The target is the anti-sigma factor antagonist from Eubacteriales.

Target sequence: MEVMFRSSGNVLITLLRGDIDHHTASALRHTIDQSMKEFGCSDLVMDFSGVGFMDSAGIGVVLGRYKKMVKSGGRICISGCSPHVARLLEMAGVFSLVQQADTQRQAELMLQSAPQMTGEV

Starting antibody Fv (H: marks heavy-chain residues, L: light-chain residues and no prefix the target's, each chain numbered sequentially): VH: EVQLVESGGGLIQPGGSLRLSCSASEFTLSSYFMTWVRQAPGKGLEWVSIIFLKGNTKYADSVKGRFSISRDDSRNTLYLQMNSLRAEDTAVYYCARPETHDGIYLLGGGLEIWGQGTMVTVSS VL: QSALTQPPSASGSPGQSVTISCTGTRSNIGLFNSVSWYQQHPGKAPKLIISEVSKRPSGVPARFSGSKSGNRASLTVSGLQTEDEADYYCSSYDVSTSTWVFGTGTKVTVL

Predicted starting complex, target first:
Amino acid sequence: MEVMFRSSGNVLITLLRGDIDHHTASALRHTIDQSMKEFGCSDLVMDFSGVGFMDSAGIGVVLGRYKKMVKSGGRICISGCSPHVARLLEMAGVFSLVQQADTQRQAELMLQSAPQMTGEV
Amino acid sequence: EVQLVESGGGLIQPGGSLRLSCSASEFTLSSYFMTWVRQAPGKGLEWVSIIFLKGNTKYADSVKGRFSISRDDSRNTLYLQMNSLRAEDTAVYYCARPETHDGIYLLGGGLEIWGQGTMVTVSS
Amino acid sequence: QSALTQPPSASGSPGQSVTISCTGTRSNIGLFNSVSWYQQHPGKAPKLIISEVSKRPSGVPARFSGSKSGNRASLTVSGLQTEDEADYYCSSYDVSTSTWVFGTGTKVTVL
């Protein structure tokens, strides 16, 4: 498994390559959380374009990061999902909580845009 | 050509302080993560410190609380402030730039650009 | 704190192959593909020759190759040349400590 990072303003873009399973999930959670602190970012993109296989442990990584972002007042977006990964996340209800984009660049731009205006709440 | 040049090494007594400089040529230093690595005479390499794009820092346990990494964007220069020096800090100190791929930092990636090093000797 | 373990020395004749091992743990070699290799000639700075286990930076000869199996990484120098006589270091990211570690180093001698 490979984990790569870049930052853009307050957004940490996490690029994942390889499989996400029970063996790697704990290490991946810890590494993302640590890098959020080290990069000084408040918002998270998880890019799945390099992820071929994912099991239920990977769903837990995404949902755990969502809960952390909500608690800290940050936002999360997912990008680059294969049809298989997207189907797993959809079946788990992840996309009712977490925004999705086709590319990491689109996800980055979505998180750099202002939230909906208060008058629309 | 892309270059890193260290300076500021020398002989210092235990308990003393020294500031190392690393000047960057042909790239903007603040656009990259930057590291210090040291090598004691006849010994292997040891990671010392890293500074991230927004100025957050991280240190090896052996130097934490005594060393401080910083940079001056106007001078395109990286610094290592070394305080409370000990004999075990005697080493050649290198600054280095991690490799990037389309602006992407590889976690645990290699250090692609190195300076020539500057020697620090801590001795009575 | 913890170092990756390398043999202290290795040797070969010109044209032969030399393989250097780099042994660590699940947290620093096994889980992530973060192994790099450096070549260092006497009195000079280290030079990156392998990153991400097996990738060669531009300008590094194809006779240098890297691999990993379990908690052990390997650097192979094929078609050994006299200029390959140097010290070689592996490095990796340790997930458990969130720090970078270097190997103990291997002196390669060309006979």

All structures and binding effects here are computed predictions, not measurements.

## Mutant 1: L:F32

As far as predicted binding goes, L:F32→M is strongly detrimental. The CDR-L1 phenylalanine rests against the target's M1, V3, A27 and T31, bridging its N-terminus and a helix. With methionine, the complex has no reliable pose. A flexible chain probably cannot replace the ring's broad, rigid surface.

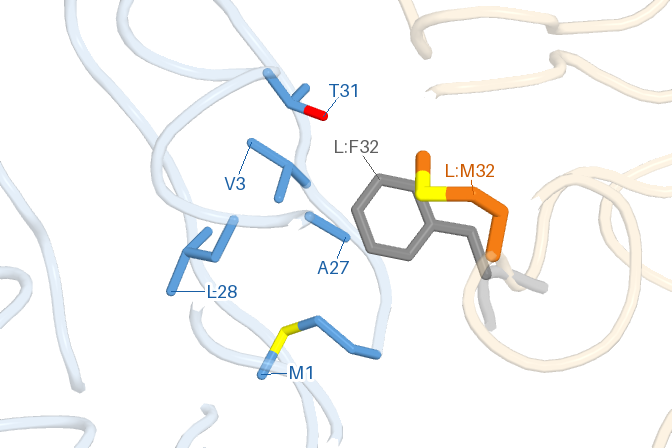
L:F32→M near M1, V3, A27 and T31, with the old side chain gray, the new one orange and target residues blue. In every panel, a dashed line is a polar contact in that particular model; the text follows the consensus of the predictions, so the two can differ.

## Mutant 2: H:G103

Next to the working design, H:G103→Y is predicted to bind far worse. This CDR-H3 glycine only grazes R6, and the tyrosine version cannot be placed with confidence. There may be too little room for a ring.

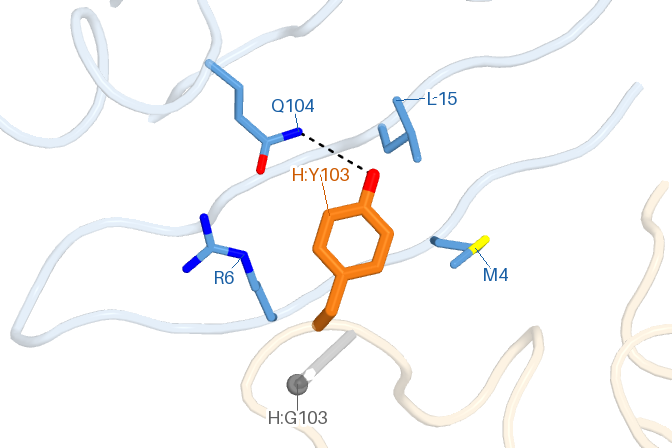
H:G103→Y with the target's M4, R6 and L15.

## Mutant 3: H:F52

From what the model says, H:F52→N likely diminishes binding sharply. The CDR-H2 ring lies against E38 and F39, on a target helix. Asparagine leaves the docking uncertain, presumably because a short, polar side chain covers this patch poorly.

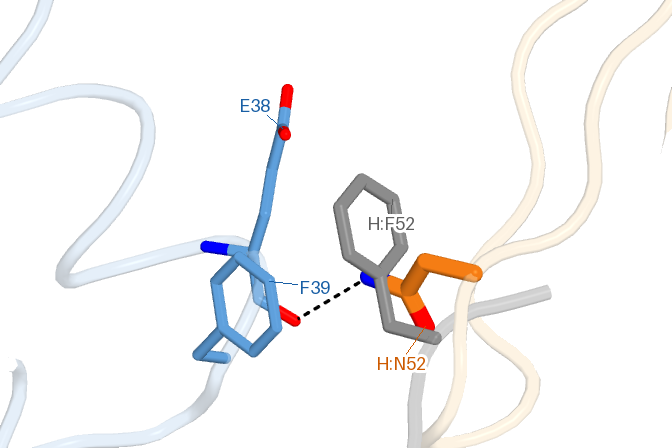
H:F52→N beside E38 and F39.

## Mutant 4: H:N56

Checked in silico, H:N56→R looks like a binding downgrade. The CDR-H2 asparagine hydrogen-bonds to the backbone of K37 and leans on E38. Arginine still touches E38, but loses the hydrogen bond and forms no salt bridge. The short amide's reach seems more useful here than a positive charge.

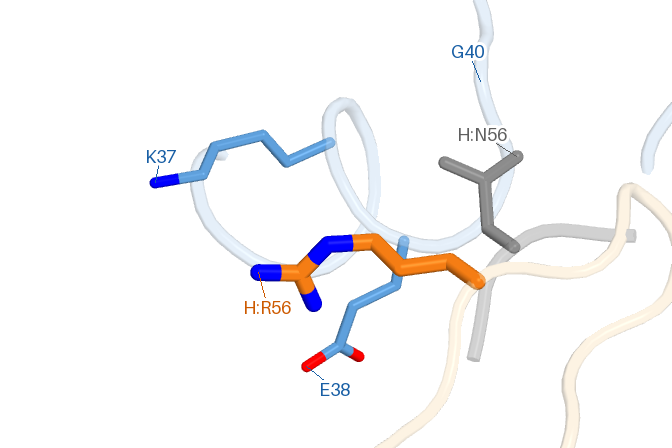
H:N56→R with K37, E38 and G40.

## Mutant 5: H:F52

For modelled binding, H:F52→M is very harmful. Phenylalanine's packing on E38 and F39 again gives way to an unresolved pose. Since methionine fares poorly too, hydrophobicity alone appears insufficient, and the ring's size and flatness probably matter.

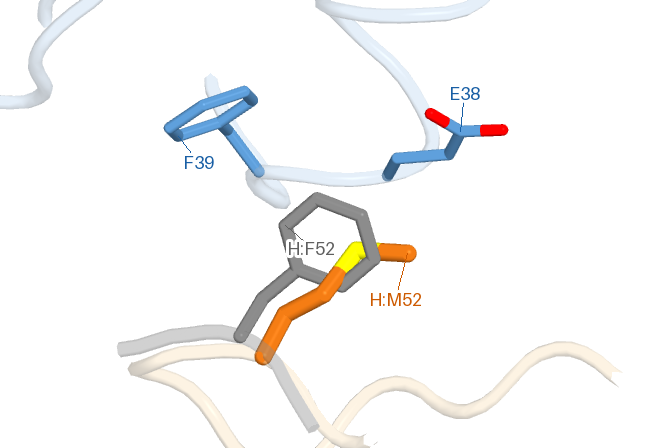
H:F52→M beside E38 and F39.

## Mutant 6: H:Y105

The H:Y105→Q variant is expected to bind much worse than the working design. This CDR-H3 tyrosine makes a backbone-to-backbone hydrogen bond with F5, on a target strand, while its side chain meets F39. Glutamine gives no dependable complex. It has the same backbone groups, so the missing ring is the likelier cause.

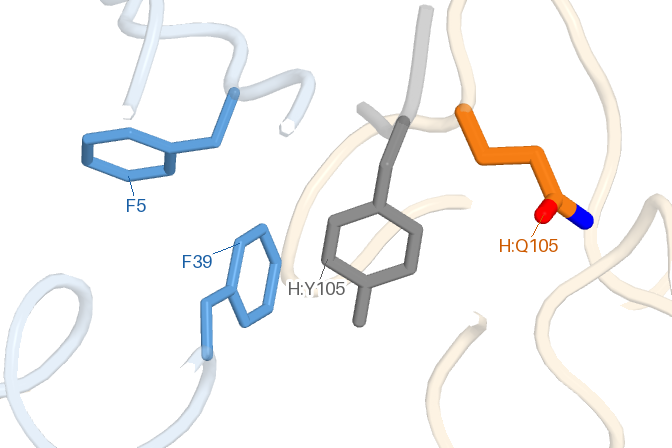
H:Y105→Q near F5 and F39.

## Mutant 7: H:G103 and L:L31

The model suggests H:G103→R/L:L31→K greatly weakens binding. Beforehand, the glycine brushes R6, and the CDR-L1 leucine lightly touches M1, H23, T24 and A27 of the target. Afterward, no pose is convincing. Both changes introduce long, positive side chains, one near R6, but this mutant cannot separate their effects.

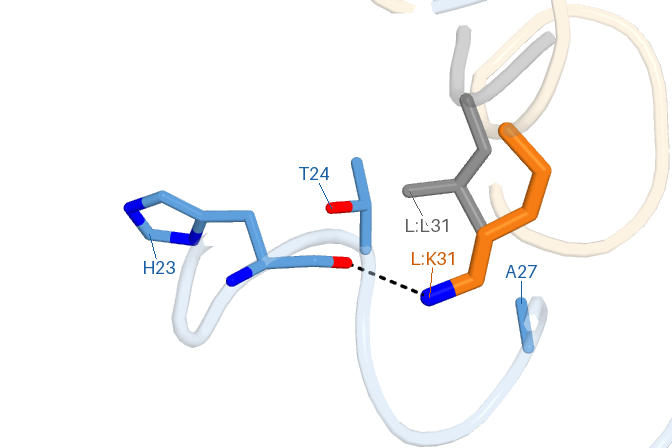
L:L31→K with the target's H23, T24 and A27.

## Mutant 8: H:G103

In silico, H:G103→S looks like a wash. Serine grazes R6 just as glycine does, so the position seems to accept a small side chain without profiting from it. The working design keeps glycine.

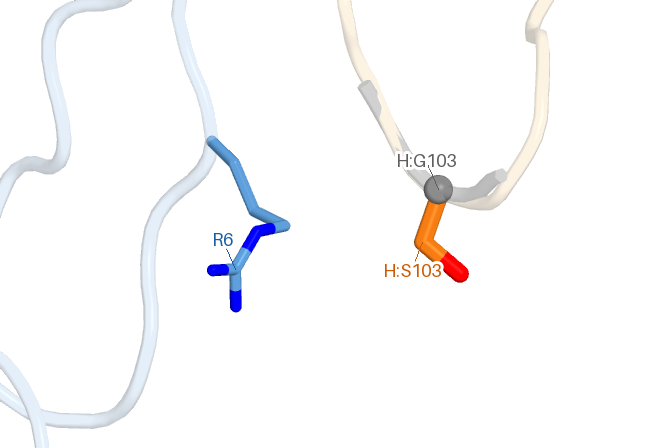
H:G103→S next to R6.

## Mutant 9: H:F33

Where computed binding is concerned, H:F33→E is severely detrimental. The CDR-H1 phenylalanine sits against F39, and with glutamate the model finds no trustworthy arrangement. Burying a negative charge against a nonpolar ring is probably costly.

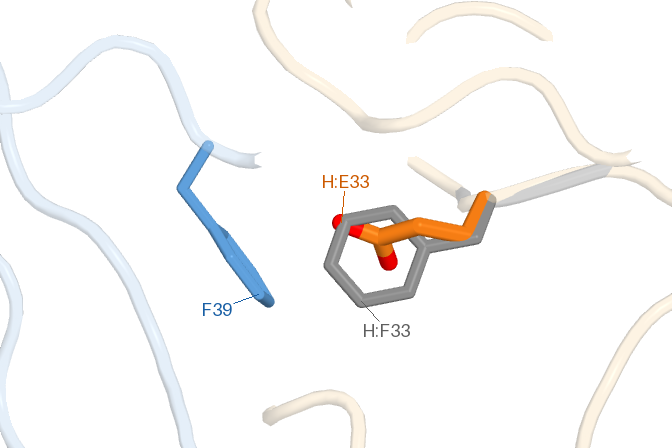
H:F33→E near F39, with the variant laid onto the earlier design's pose.

## Mutant 10: L:F32 and L:E52

Compared with the working design, L:F32→P/L:E52→K has far poorer predicted binding. Originally the ring covers M1, V3, A27 and T31, while the CDR-L2 glutamate sits near the similarly charged E2. The mutant has no well-defined pose. Lysine could relieve that repulsion, but proline removes the ring and constrains the loop. Mutant 1 makes the ring's loss a plausible cause, leaving the lysine's own effect unknown.

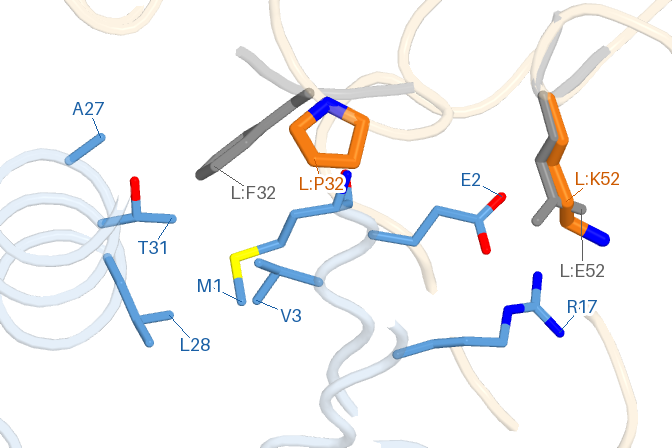
L:F32→P/L:E52→K around M1, E2, V3, R17, A27 and T31, with the variant laid onto the earlier design's pose.

## Mutant 11: H:L106

According to the model, H:L106→R likely enhances binding. In CDR-H3, arginine keeps leucine's contact with M4, as its long aliphatic stem allows. Elsewhere, H:Y105 now packs against F5, and L:K55 forms a salt bridge with E2. The benefit may come from these adjustments and from extra positive charge near the acidic E2. This becomes the working design.

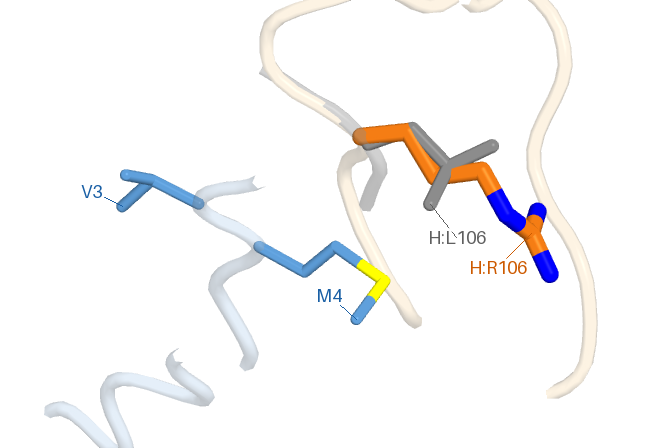
H:L106→R with V3 and M4.

## Mutant 12: H:P98 and H:H101

Run in silico, H:P98→V/H:H101→Y looks like a binding upgrade. Neither CDR-H3 position touches the target consistently, before or after. Some packing even disappears: H:Y105 on F5, L:F32 on T31 and L:N33 on E2. The contacts don't explain the gain, though altered loop shape might, and neither change can be credited alone. Both carry forward.

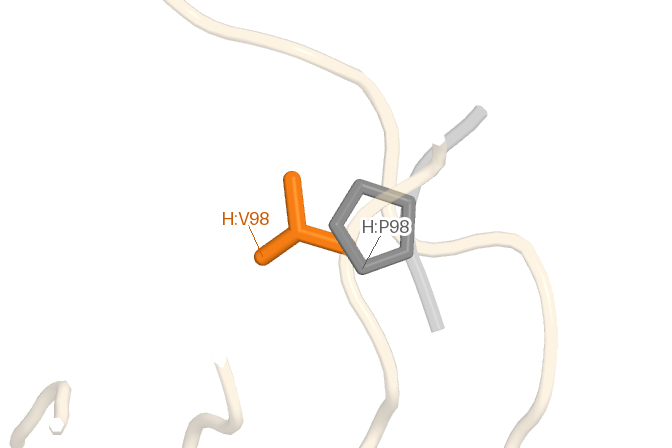
H:P98→V, with no target residue close enough to be drawn.

## Mutant 13: H:L53 and L:S98

For predicted binding, H:L53→G/L:S98→G is highly unfavorable. In the working design, the CDR-H2 leucine contacts F39, and the CDR-L3 serine hydrogen-bonds to the target's H30 and rests on Q34. The glycines keep only a faint touch on Q34. L:N33 regains E2 and L:V95 meets A27, apparently without compensating. Either lost side chain, or looser loops, could be responsible.

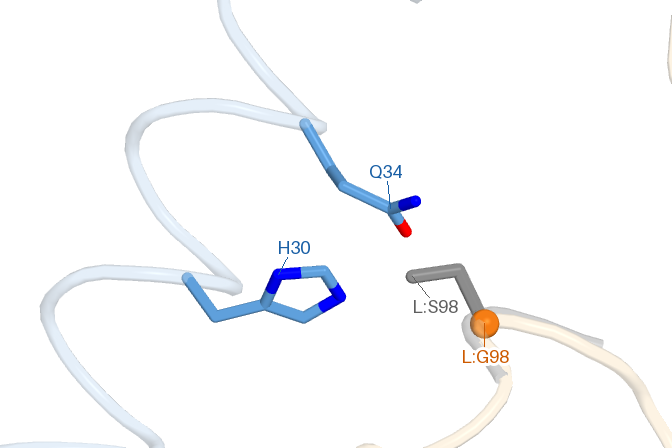
L:S98→G near the target's H30 and Q34.

## Mutant 14: L:L31

Against the working design, L:L31→K is modelled to bind far more weakly. Leucine now packs on T24, whereas lysine contacts A27 instead. H:K58 also loses its packing on E38, and L:E52 is no longer close to E2, suggesting a wider shift. This helix surface seems to prefer a nonpolar partner. The lysine might therefore account for mutant 7, although the background differs.

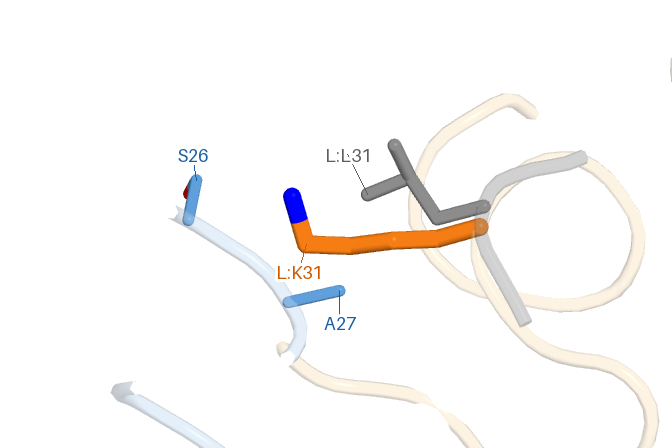
L:L31→K near S26 and A27, with the old binder laid onto the new pose.

## Mutant 15: H:L107

The model indicates that H:L107→M likely reduces binding. This CDR-H3 leucine pairs its backbone with that of V3 and contacts T31. Methionine loses both interactions and reaches F5 and F39. L:F32 picks up T31, L:N33 hydrogen-bonds to E2, L:V95 meets A27, and L:E52 moves away from E2, yet these don't make up the difference. Branched leucine may hold the backbone in better register.

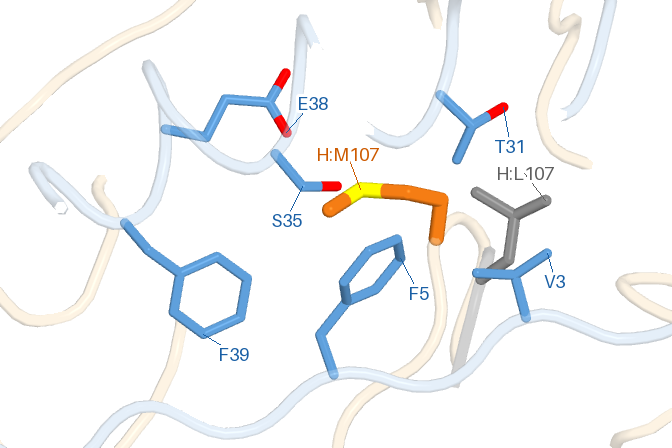
H:L107→M among V3, F5, T31 and F39.

## Mutant 16: H:F33

Tested in silico, H:F33→L looks like an upgrade in binding. Leucine retains the contact with F39. H:F52 gains packing on F39 as H:Y105 gives it up, H:N56 adds a hydrogen bond to the E38 backbone, and H:I104 meets the target's L15. Given the glutamate result, the site appears to need nonpolar character, and a smaller side chain may let its neighbors settle closer. This change is kept.

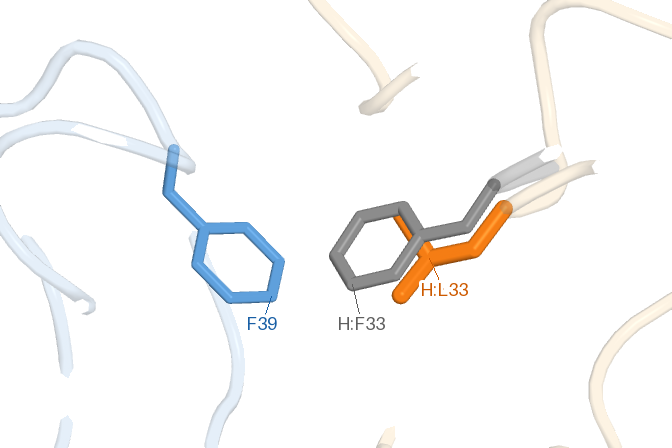
H:F33→L beside F39.

## What the target wants

The best design overall carries H:F33→L/H:P98→V/H:H101→Y/H:L106→R. It has a confidently modelled interface and far better predicted binding than the start.

Final sequence: VH: EVQLVESGGGLIQPGGSLRLSCSASEFTLSSYLMTWVRQAPGKGLEWVSIIFLKGNTKYADSVKGRFSISRDDSRNTLYLQMNSLRAEDTAVYYCARVETYDGIYRLGGGLEIWGQGTMVTVSS VL: QSALTQPPSASGSPGQSVTISCTGTRSNIGLFNSVSWYQQHPGKAPKLIISEVSKRPSGVPARFSGSKSGNRASLTVSGLQTEDEADYYCSSYDVSTSTWVFGTGTKVTVL

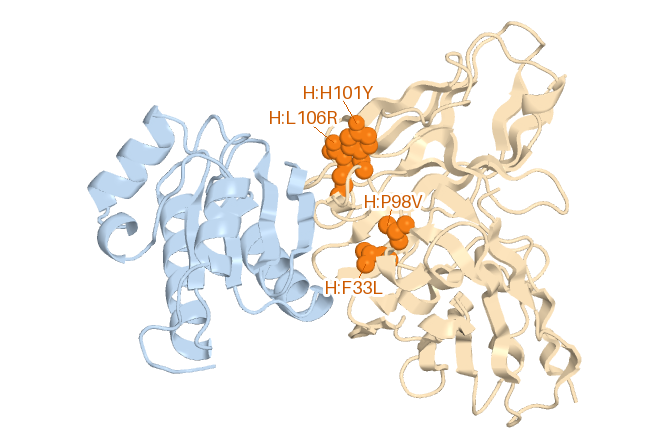
The whole final complex, with the target pale blue, the binder pale orange and side chains that differ from the start as orange spheres.

The predictions favor backbone pairing along the target's N-terminal stretch: L:N33 with M1, H:L107 with V3 and H:Y105 with F5. Around this, they prefer aromatic rings at L:F32 and H:Y105, and leucine at H:L107 and L:L31. Arginine suits H:R106, which in the final model packs on M4 and forms a salt bridge with E2, despite lying near R17.

The other anchor is the helix end around E38 and F39. It favors a ring at H:F52, a compact hydrophobe at H:L33 and a short hydrogen-bonding amide at H:N56. H:L53 adds packing on F39, H:K54 bonds to the G9 and G40 backbones, and H:K58 pairs with E38, though none of these was changed alone.

The predictions argue against bulk at H:G103, glutamate against F39, lysine at L:L31, and stripping H:L53 and L:S98 to glycine together. They also disfavor methionine as a stand-in for L:F32, H:F52 or H:L107, where shape appears to matter as well as hydrophobicity.